Mutating a nanobody against a Streptomyces helix-turn-helix protein

The target was a helix-turn-helix domain-containing protein from Streptomyces.

Target sequence: MNRAPQAPSTDTPLITTELAADEAGVTTATIRKWVQRGHLRSAGTQGRRRLFRLEDVFAAERTAYRARRHDR

Starting nanobody, numbered sequentially along the chain: QLQLVESGGGLVQAGGSMRLSCAASRNIDDYSVGWHRQAPGKQRELVAKIYRGYTRYADSVKGRFTISRDNTKNTVYLQMNSLKVEDTAVYYCAAVDLSLARTYWGQGTQVTVSS

Computed backbone of the complex, before any changes:
């Protein structure tokens, strides 16, 4: 379980789907799936591209893992 | 320009422990920092990563390795316990500047686990 969230998260750099995938050790398809399923929300945009906070990407990984382990 | 220097590698018997250090030339609090390793004839693989309070590990090292940081020393550590011959590799420190999407690499430190 994560400790209390670090604050302020608004100072966190925003990253592309590609960098998020690299950092989390998953495919870009997996990042998009997390967004589709509500495990991950974008924190901003640059043109047409969604941008994320890396901390949110790592939190989404934990949420996705728990959803797979439990029906709920 | 960020420079990373790994230290702490060497020879250790299987079952032993070793701590690697990655000293940065400047503050890396906002970098995503990780350890990778490359064994002869194999591709480089992620071992562990730390970003602020979040950590992640390769399945092969979970429960045996711990990544940590000391922000006052601009240093990231990899504590390696219950070492196996399969852990033999050159270990590289990598720090990612998330704003620039740029990765800085150290030159690596050899870890050799003898049975």
């Amino acid at each position: 379980m994560n400790r209390a969230p670090q604050a302020p998260s608004t100072d966190t750099p925003l990253i592309t789907t590609e960098l998020a995938a690299d950092e989390a050790g998953v495919t870009t398809a997996t990042i998009r799936k997390w967004v589709q399923r509500g495990h991950l929300r974008s924190a901003g945009t640059q043109g047409r591209r969604r941008l994320f906070r890396l901390e949110d990407v790592f939190a989404a990984e934990r949420t996705a893992y728990r959803a797979r382990r439990h029906d709920r | 320009q960020l420079q990373l220097v790994e230290s702490g590698g060497g020879l250790v018997q299987a079952g032993g422990s070793m701590r690697l250090s990655c000293a940065a030339s400047r503050n890396i609090d906002d970098y995503s920092v990780g350890w990778h390793r490359q064994a002869p004839g194999k591709q480089r693989e992620l071992v562990a990563k730390i970003y602020r309070g979040y950590t992640r590990y390769a399945d092969s090292v979970k429960g045996r390795f711990t990544i940590s940081r000391d922000n006052t020393k601009n240093t990231v550590y990899l504590q390696m316990n219950s070492l196996k011959v399969e852990d033999t590799a050159v270990y590289y420190c990598a720090a990612v500047d998330l704003s620039l999407a740029r990765t800085y690499w150290g030159q690596g430190t050899q870890v050799t686990v003898s049975s």

All structures and changes in binding were computational predictions, and none was checked by measurement.

1. The first mutant changed nanobody tyrosine 51 to methionine and arginine 52 to lysine, both in CDR2. Tyr51 had rested against target Leu54 and Glu55, while Arg52 had hydrogen-bonded to target Thr12 and formed a salt bridge with Glu55. Predicted binding was reduced, so the starting sequence remained the working design. No reliable complex emerged, but the flexible methionine may have replaced the ring poorly, and lysine offered fewer hydrogen-bond donors than arginine.

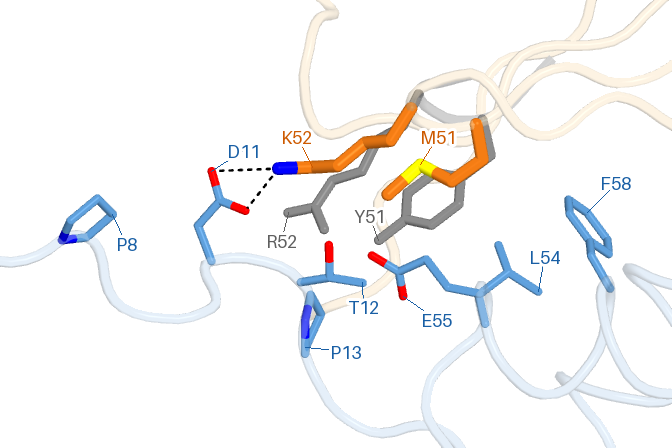
Tyrosine 51 to methionine and arginine 52 to lysine, with old side chains gray, new ones orange and target residues, including Thr12, Leu54 and Glu55, blue. These views use one predicted model apiece and draw its polar contacts as dashes; a bond that most other predictions lack is treated as absent in the text.

2. Serine 32 to histidine in CDR1 was paired with tyrosine 54 to valine in CDR2. The serine had hydrogen-bonded to target Glu23, and the tyrosine had lain against target Glu55 and Phe58. The mutant scored far below the working design and could not be placed confidently. Histidine may have crowded Glu23, although the valine could also have contributed.

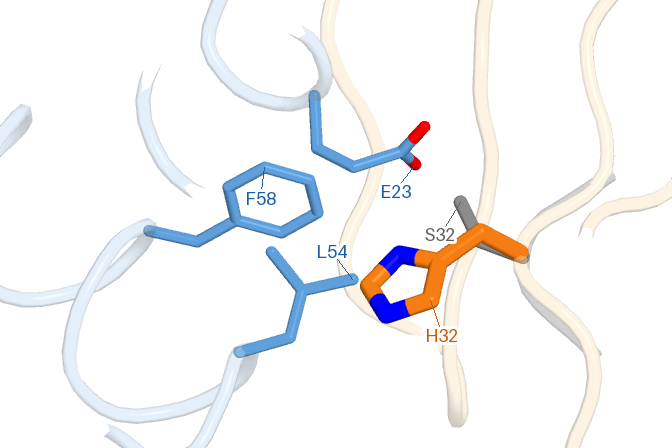
Serine 32 to histidine, overlaid on the earlier pose, near target Glu23, Leu54 and Phe58.

3. In CDR3, valine 96 to isoleucine accompanied leucine 98 to phenylalanine. Val96 had touched target Glu23, and Leu98 had nestled against target Pro13, Ile15 and Leu54. Predicted affinity decreased sharply, and the binding mode became uncertain. Both replacements were still hydrophobic but larger, suggesting limited room at one or both positions.

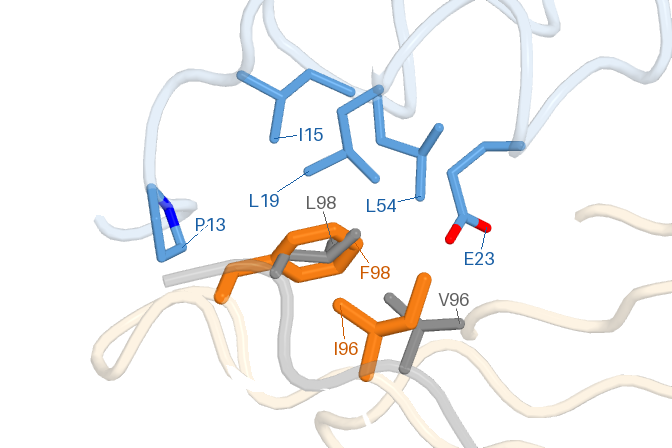
Valine 96 to isoleucine and leucine 98 to phenylalanine, near target Pro13, Ile15, Glu23 and Leu54.

4. Tyrosine 51 to leucine replaced the ring beside target Leu54 and Glu55, while serine 99 to leucine enlarged a CDR3 residue that had grazed target Pro13. Predicted binding was greatly reduced. No dependable pose was available to show whether the lost ring or the added bulk mattered more.

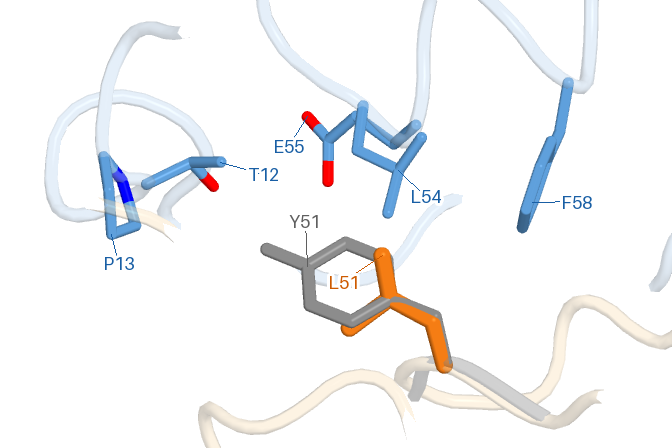
Tyrosine 51 to leucine, overlaid on the earlier pose, near target Leu54, Glu55 and Phe58.

5. Glycine 53 to glutamate in CDR2 was combined with valine 96 to threonine. Gly53 had made no lasting target contact, whereas Val96 had leaned on target Glu23. Predicted affinity increased, and this mutant became the working design. Glu53 also lacked a steady partner, but Thr96 kept the packing and added a hydrogen bond to Glu23. Nanobody Leu46 now met target Ala24 and Gly25, and nanobody Lys49 reached target Phe58, although Arg52 lost its salt bridge and Tyr54 left Phe58. A hydroxyl on a valine-sized side chain plausibly suited the carboxylate, though neither mutation was tested alone.

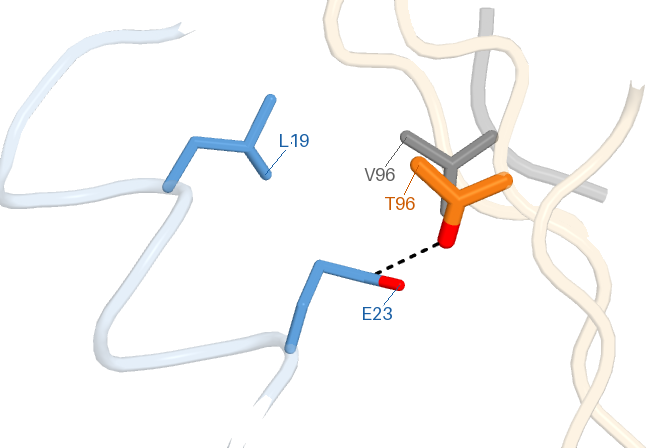
Valine 96 to threonine, near target Leu19 and Glu23.

6. The next mutations were tyrosine 51 to arginine and leucine 98 to tyrosine. Both original residues had touched target Leu54, and Leu98 had also met target Pro13, Ile15 and Glu23. This mutant scored far below the working design, with no trustworthy arrangement on the target. A charge and a bulky phenol may have been poor partners for this largely nonpolar patch.

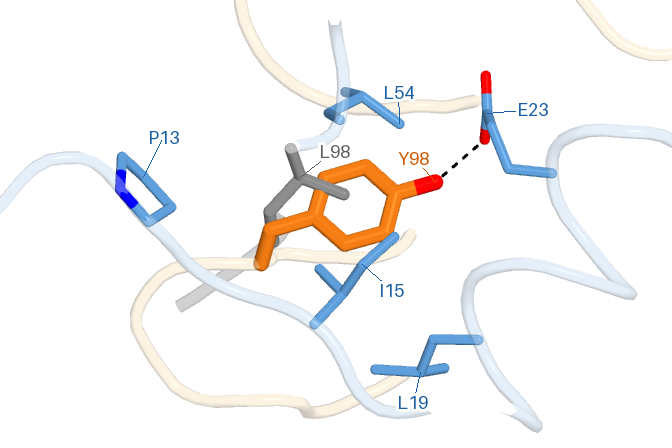
Leucine 98 to tyrosine, near target Pro13, Ile15, Glu23 and Leu54.

7. Arginine 52 to leucine was made with threonine 55 to arginine in CDR2. Arg52 had hydrogen-bonded to target Thr12, and the Thr55 backbone to target Arg62. Predicted affinity decreased. Neither new residue held a steady contact, and nanobody framework Asp59 lost its packing with target Tyr65 and salt bridge to Arg68, while escaping the like charge of Glu61. Leucine's side chain could not hydrogen-bond, and the new arginine may have been repelled by Arg62.

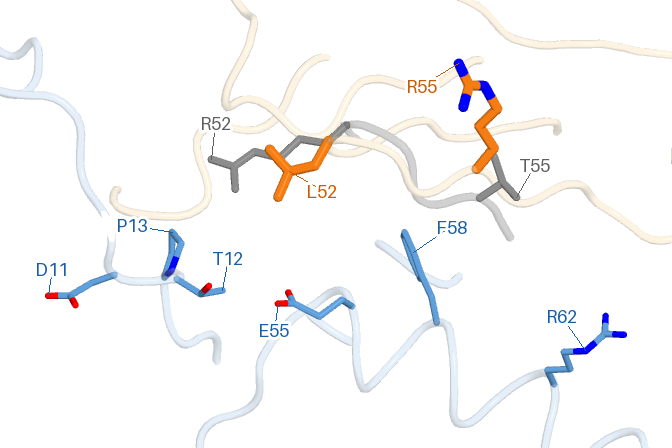
Arginine 52 to leucine and threonine 55 to arginine, near target Thr12, Glu55 and Arg62.

8. Tyrosine 51 to arginine was repeated, now with the reversion of glutamate 53 to glycine. Tyr51 had contacted target Leu54, while Glu53 had no regular partner. Predicted binding was greatly reduced, and the complex was poorly defined. Since the starting design had accommodated glycine, the charge replacing the ring was the likelier cause.

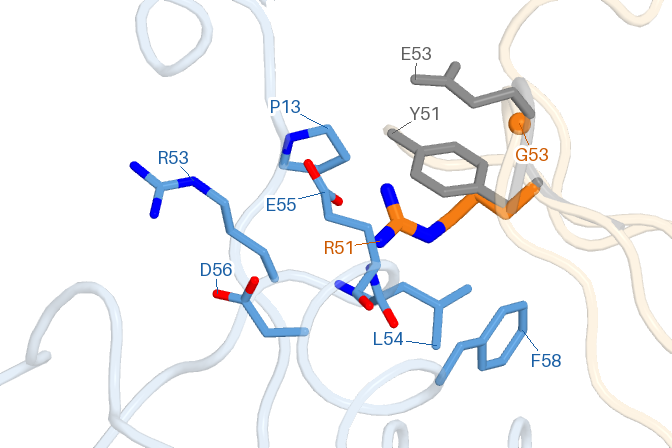
Tyrosine 51 to arginine and glutamate 53 to glycine, overlaid on the earlier pose, near target Leu54, Glu55 and Phe58.

9. Arginine 52 to glutamine and threonine 96 to isoleucine replaced the hydrogen-bond partners of target Thr12 and Glu23, respectively. The mutant scored below the working design. Gln52 only brushed target Glu55, and Ile96 scarcely met Glu23. Nanobody Tyr51 and Tyr54 gained packing, but Leu46 and Lys49 lost some. The missing hydrogen bonds probably contributed to the decline.

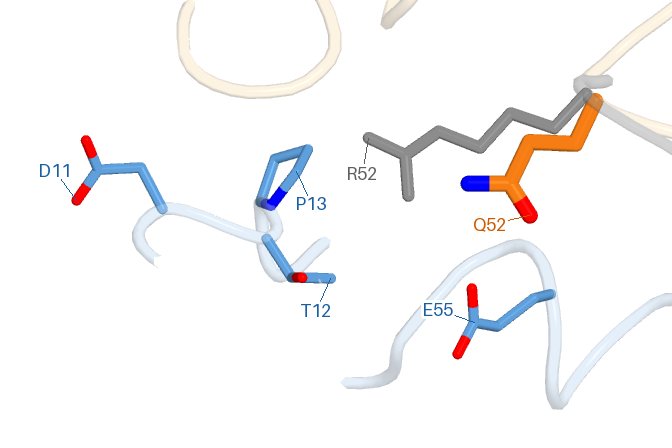
Arginine 52 to glutamine, near target Thr12 and Glu55.

10. Tyrosine 57 to phenylalanine in CDR2 and threonine 96 to valine each removed a hydroxyl. Tyr57 had lightly touched target Glu61, and Thr96 had hydrogen-bonded to target Glu23. A decrease in predicted affinity followed. Phe57 made no steady contact, Val96 retained only packing, and nanobody Leu46 and Thr55 lost their target contacts. This supported a role for the threonine hydroxyl without isolating it.

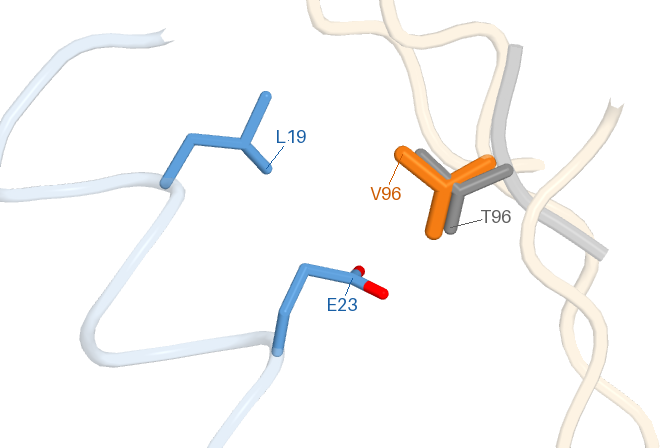
Threonine 96 to valine, near target Leu19 and Glu23.

11. Arginine 56 to tryptophan was paired with tyrosine 57 to histidine in CDR2. Arg56 had lain against target Ala24, Phe58 and Glu61, hydrogen-bonding to the Ala24 backbone and forming a salt bridge with Glu61, which Tyr57 had grazed. Predicted binding was essentially unchanged, and the working design was retained. Trp56 preserved the hydrogen bond and packing and reached target Gly25, while His57 had no stable contact. The broad indole may have compensated for the lost salt bridge.

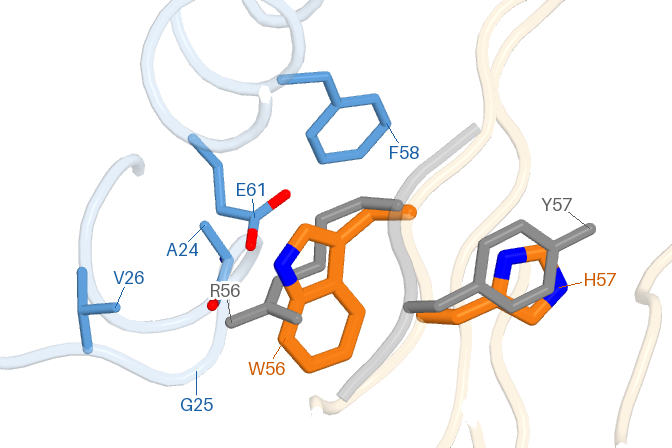
Arginine 56 to tryptophan and tyrosine 57 to histidine, near target Ala24, Gly25, Phe58 and Glu61.

12. Lysine 49 to histidine in CDR2 accompanied tyrosine 57 to arginine. Lys49 had touched target Glu23 and Phe58, forming a salt bridge with the former, and Tyr57 had skimmed target Glu61. Predicted binding was reduced. His49 still met Phe58 and hydrogen-bonded to Glu23, but Arg57 found no steady partner. Nanobody Leu46 and Thr55 disengaged, although Arg52 regained its salt bridge. A mostly neutral histidine probably complemented Glu23 less well than lysine had.

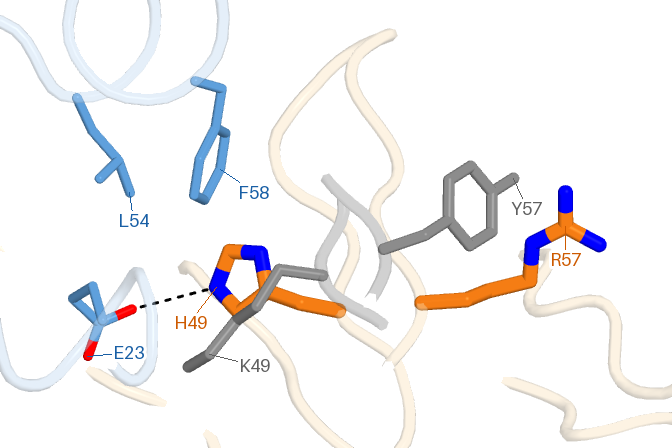
Lysine 49 to histidine and tyrosine 57 to arginine, with target Glu23, Leu54 and Phe58.

13. Serine 32 to lysine was combined with serine 99 to leucine. Ser32 had hydrogen-bonded to target Glu23, and Ser99 had only just reached target Pro13. Predicted affinity decreased steeply, leaving no credible pose. Despite its complementary charge, lysine may have been too large for the site, although Leu99 had also appeared in the low-scoring mutant 4.

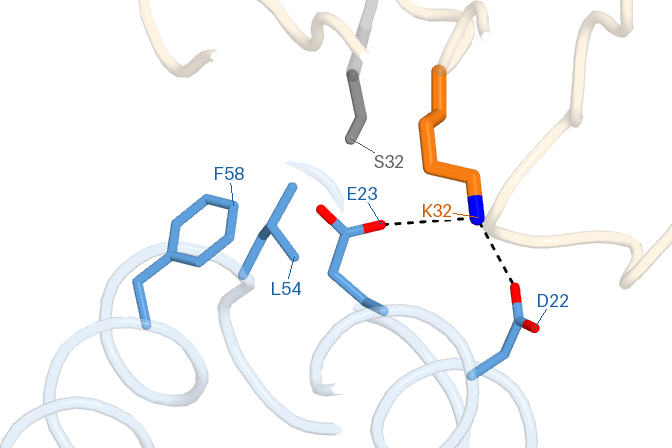
Serine 32 to lysine, near target Asp22 and Glu23.

14. Threonine 96 to isoleucine and leucine 98 to tyrosine were made together. Thr96 had hydrogen-bonded to target Glu23, while Leu98 had covered target Pro13, Ile15, Glu23 and Leu54. The mutant scored far below the working design, and its placement was uncertain. Every mutant with a ring at position 98 had now fared very poorly, suggesting crowding, though each carried another mutation.

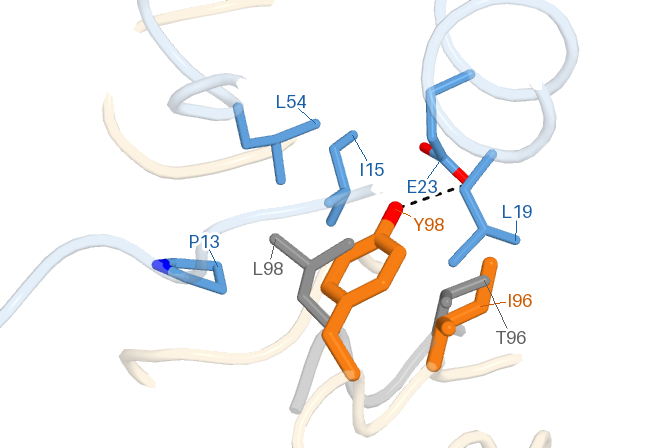
Threonine 96 to isoleucine and leucine 98 to tyrosine, near target Pro13, Ile15, Glu23 and Leu54.

15. Tyrosine 31 to aspartate in CDR1 was paired with tyrosine 54 to threonine. Tyr31 had lacked a steady contact, and Tyr54 had rested on target Glu55. Predicted binding was greatly improved, and both mutations entered the working design. Thr54 touched target Glu55 and Phe58, while nanobody Tyr51 regained packing with Glu55 and Arg52 its salt bridge. Nanobody Lys49 and Leu98 lost packing against target Glu23. The smaller threonine may have let CDR2 settle more favorably. Asp31 made no steady contact, so any contribution from it remained unexplained.

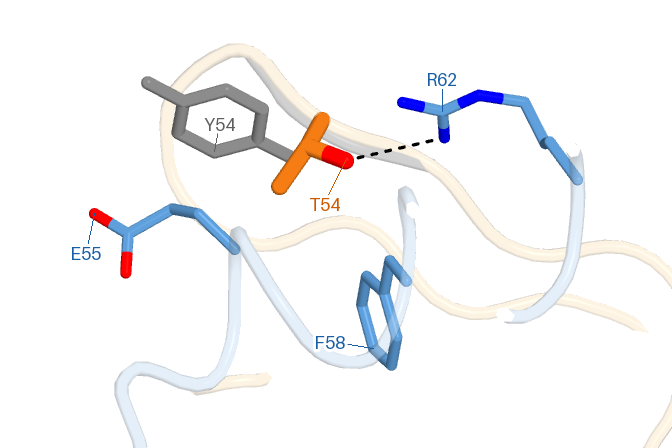
Tyrosine 54 to threonine, near target Glu55, Phe58 and Arg62.

16. Threonine 54 to phenylalanine was made with alanine 101 to serine in CDR3. Thr54 had contacted target Glu55 and Phe58, and Ala101 had brushed target Leu19. Predicted affinity showed a large decrease. Both replacements kept those contacts, and nanobody Lys49 and Tyr51 gained packing, but Leu46 left target Ala24 and Gly25. These shifts did not clearly explain the size of the loss, though it was consistent with a ring being unfavorable at position 54.

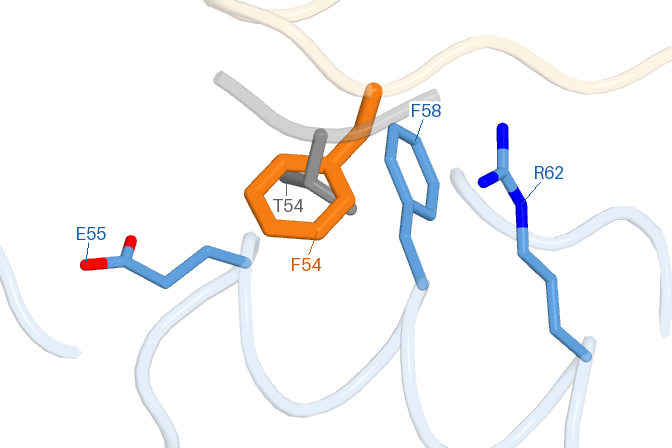
Threonine 54 to phenylalanine, near target Glu55, Phe58 and Arg62.

Mutant 15 was the best design overall, scoring far above the start with a confidently predicted interface. It carried tyrosine 31 to aspartate, glycine 53 to glutamate, tyrosine 54 to threonine and valine 96 to threonine.

Final sequence: QLQLVESGGGLVQAGGSMRLSCAASRNIDDDSVGWHRQAPGKQRELVAKIYRETTRYADSVKGRFTISRDNTKNTVYLQMNSLKVEDTAVYYCAATDLSLARTYWGQGTQVTVSS

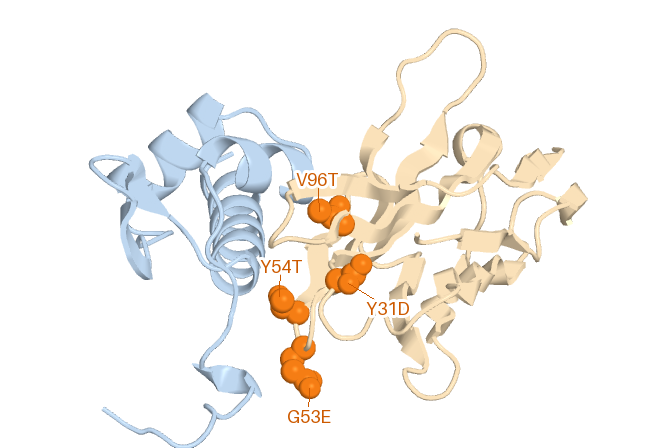
The final complex, with the target pale blue, the nanobody pale orange and side chains differing from the start as orange spheres.

The predictions favored a binder that surrounded target Glu23 with small hydroxyl side chains at positions 32 and 96 and a positive charge at 49. They favored leucine at 98 against target Pro13, Ile15 and Leu54, with Tyr51, Arg52 and a compact Thr54 gathered around target Glu55. Position 56 appeared to accept arginine or tryptophan, both able to span target Ala24, Phe58 and Glu61 while donating a hydrogen bond. The framework extended the modelled interface, with Leu46 against target Ala24 and Gly25, and Asp59 and Lys62 pairing with target Arg68 and Glu61, respectively.

Because mutations came in pairs, these preferences remained inferences. The predictions argued against bulky residues at nanobody positions 32 and 99, rings at 54 and 98, replacing Tyr51 or Arg52, and removing the charge at 49 or the hydroxyl at 96.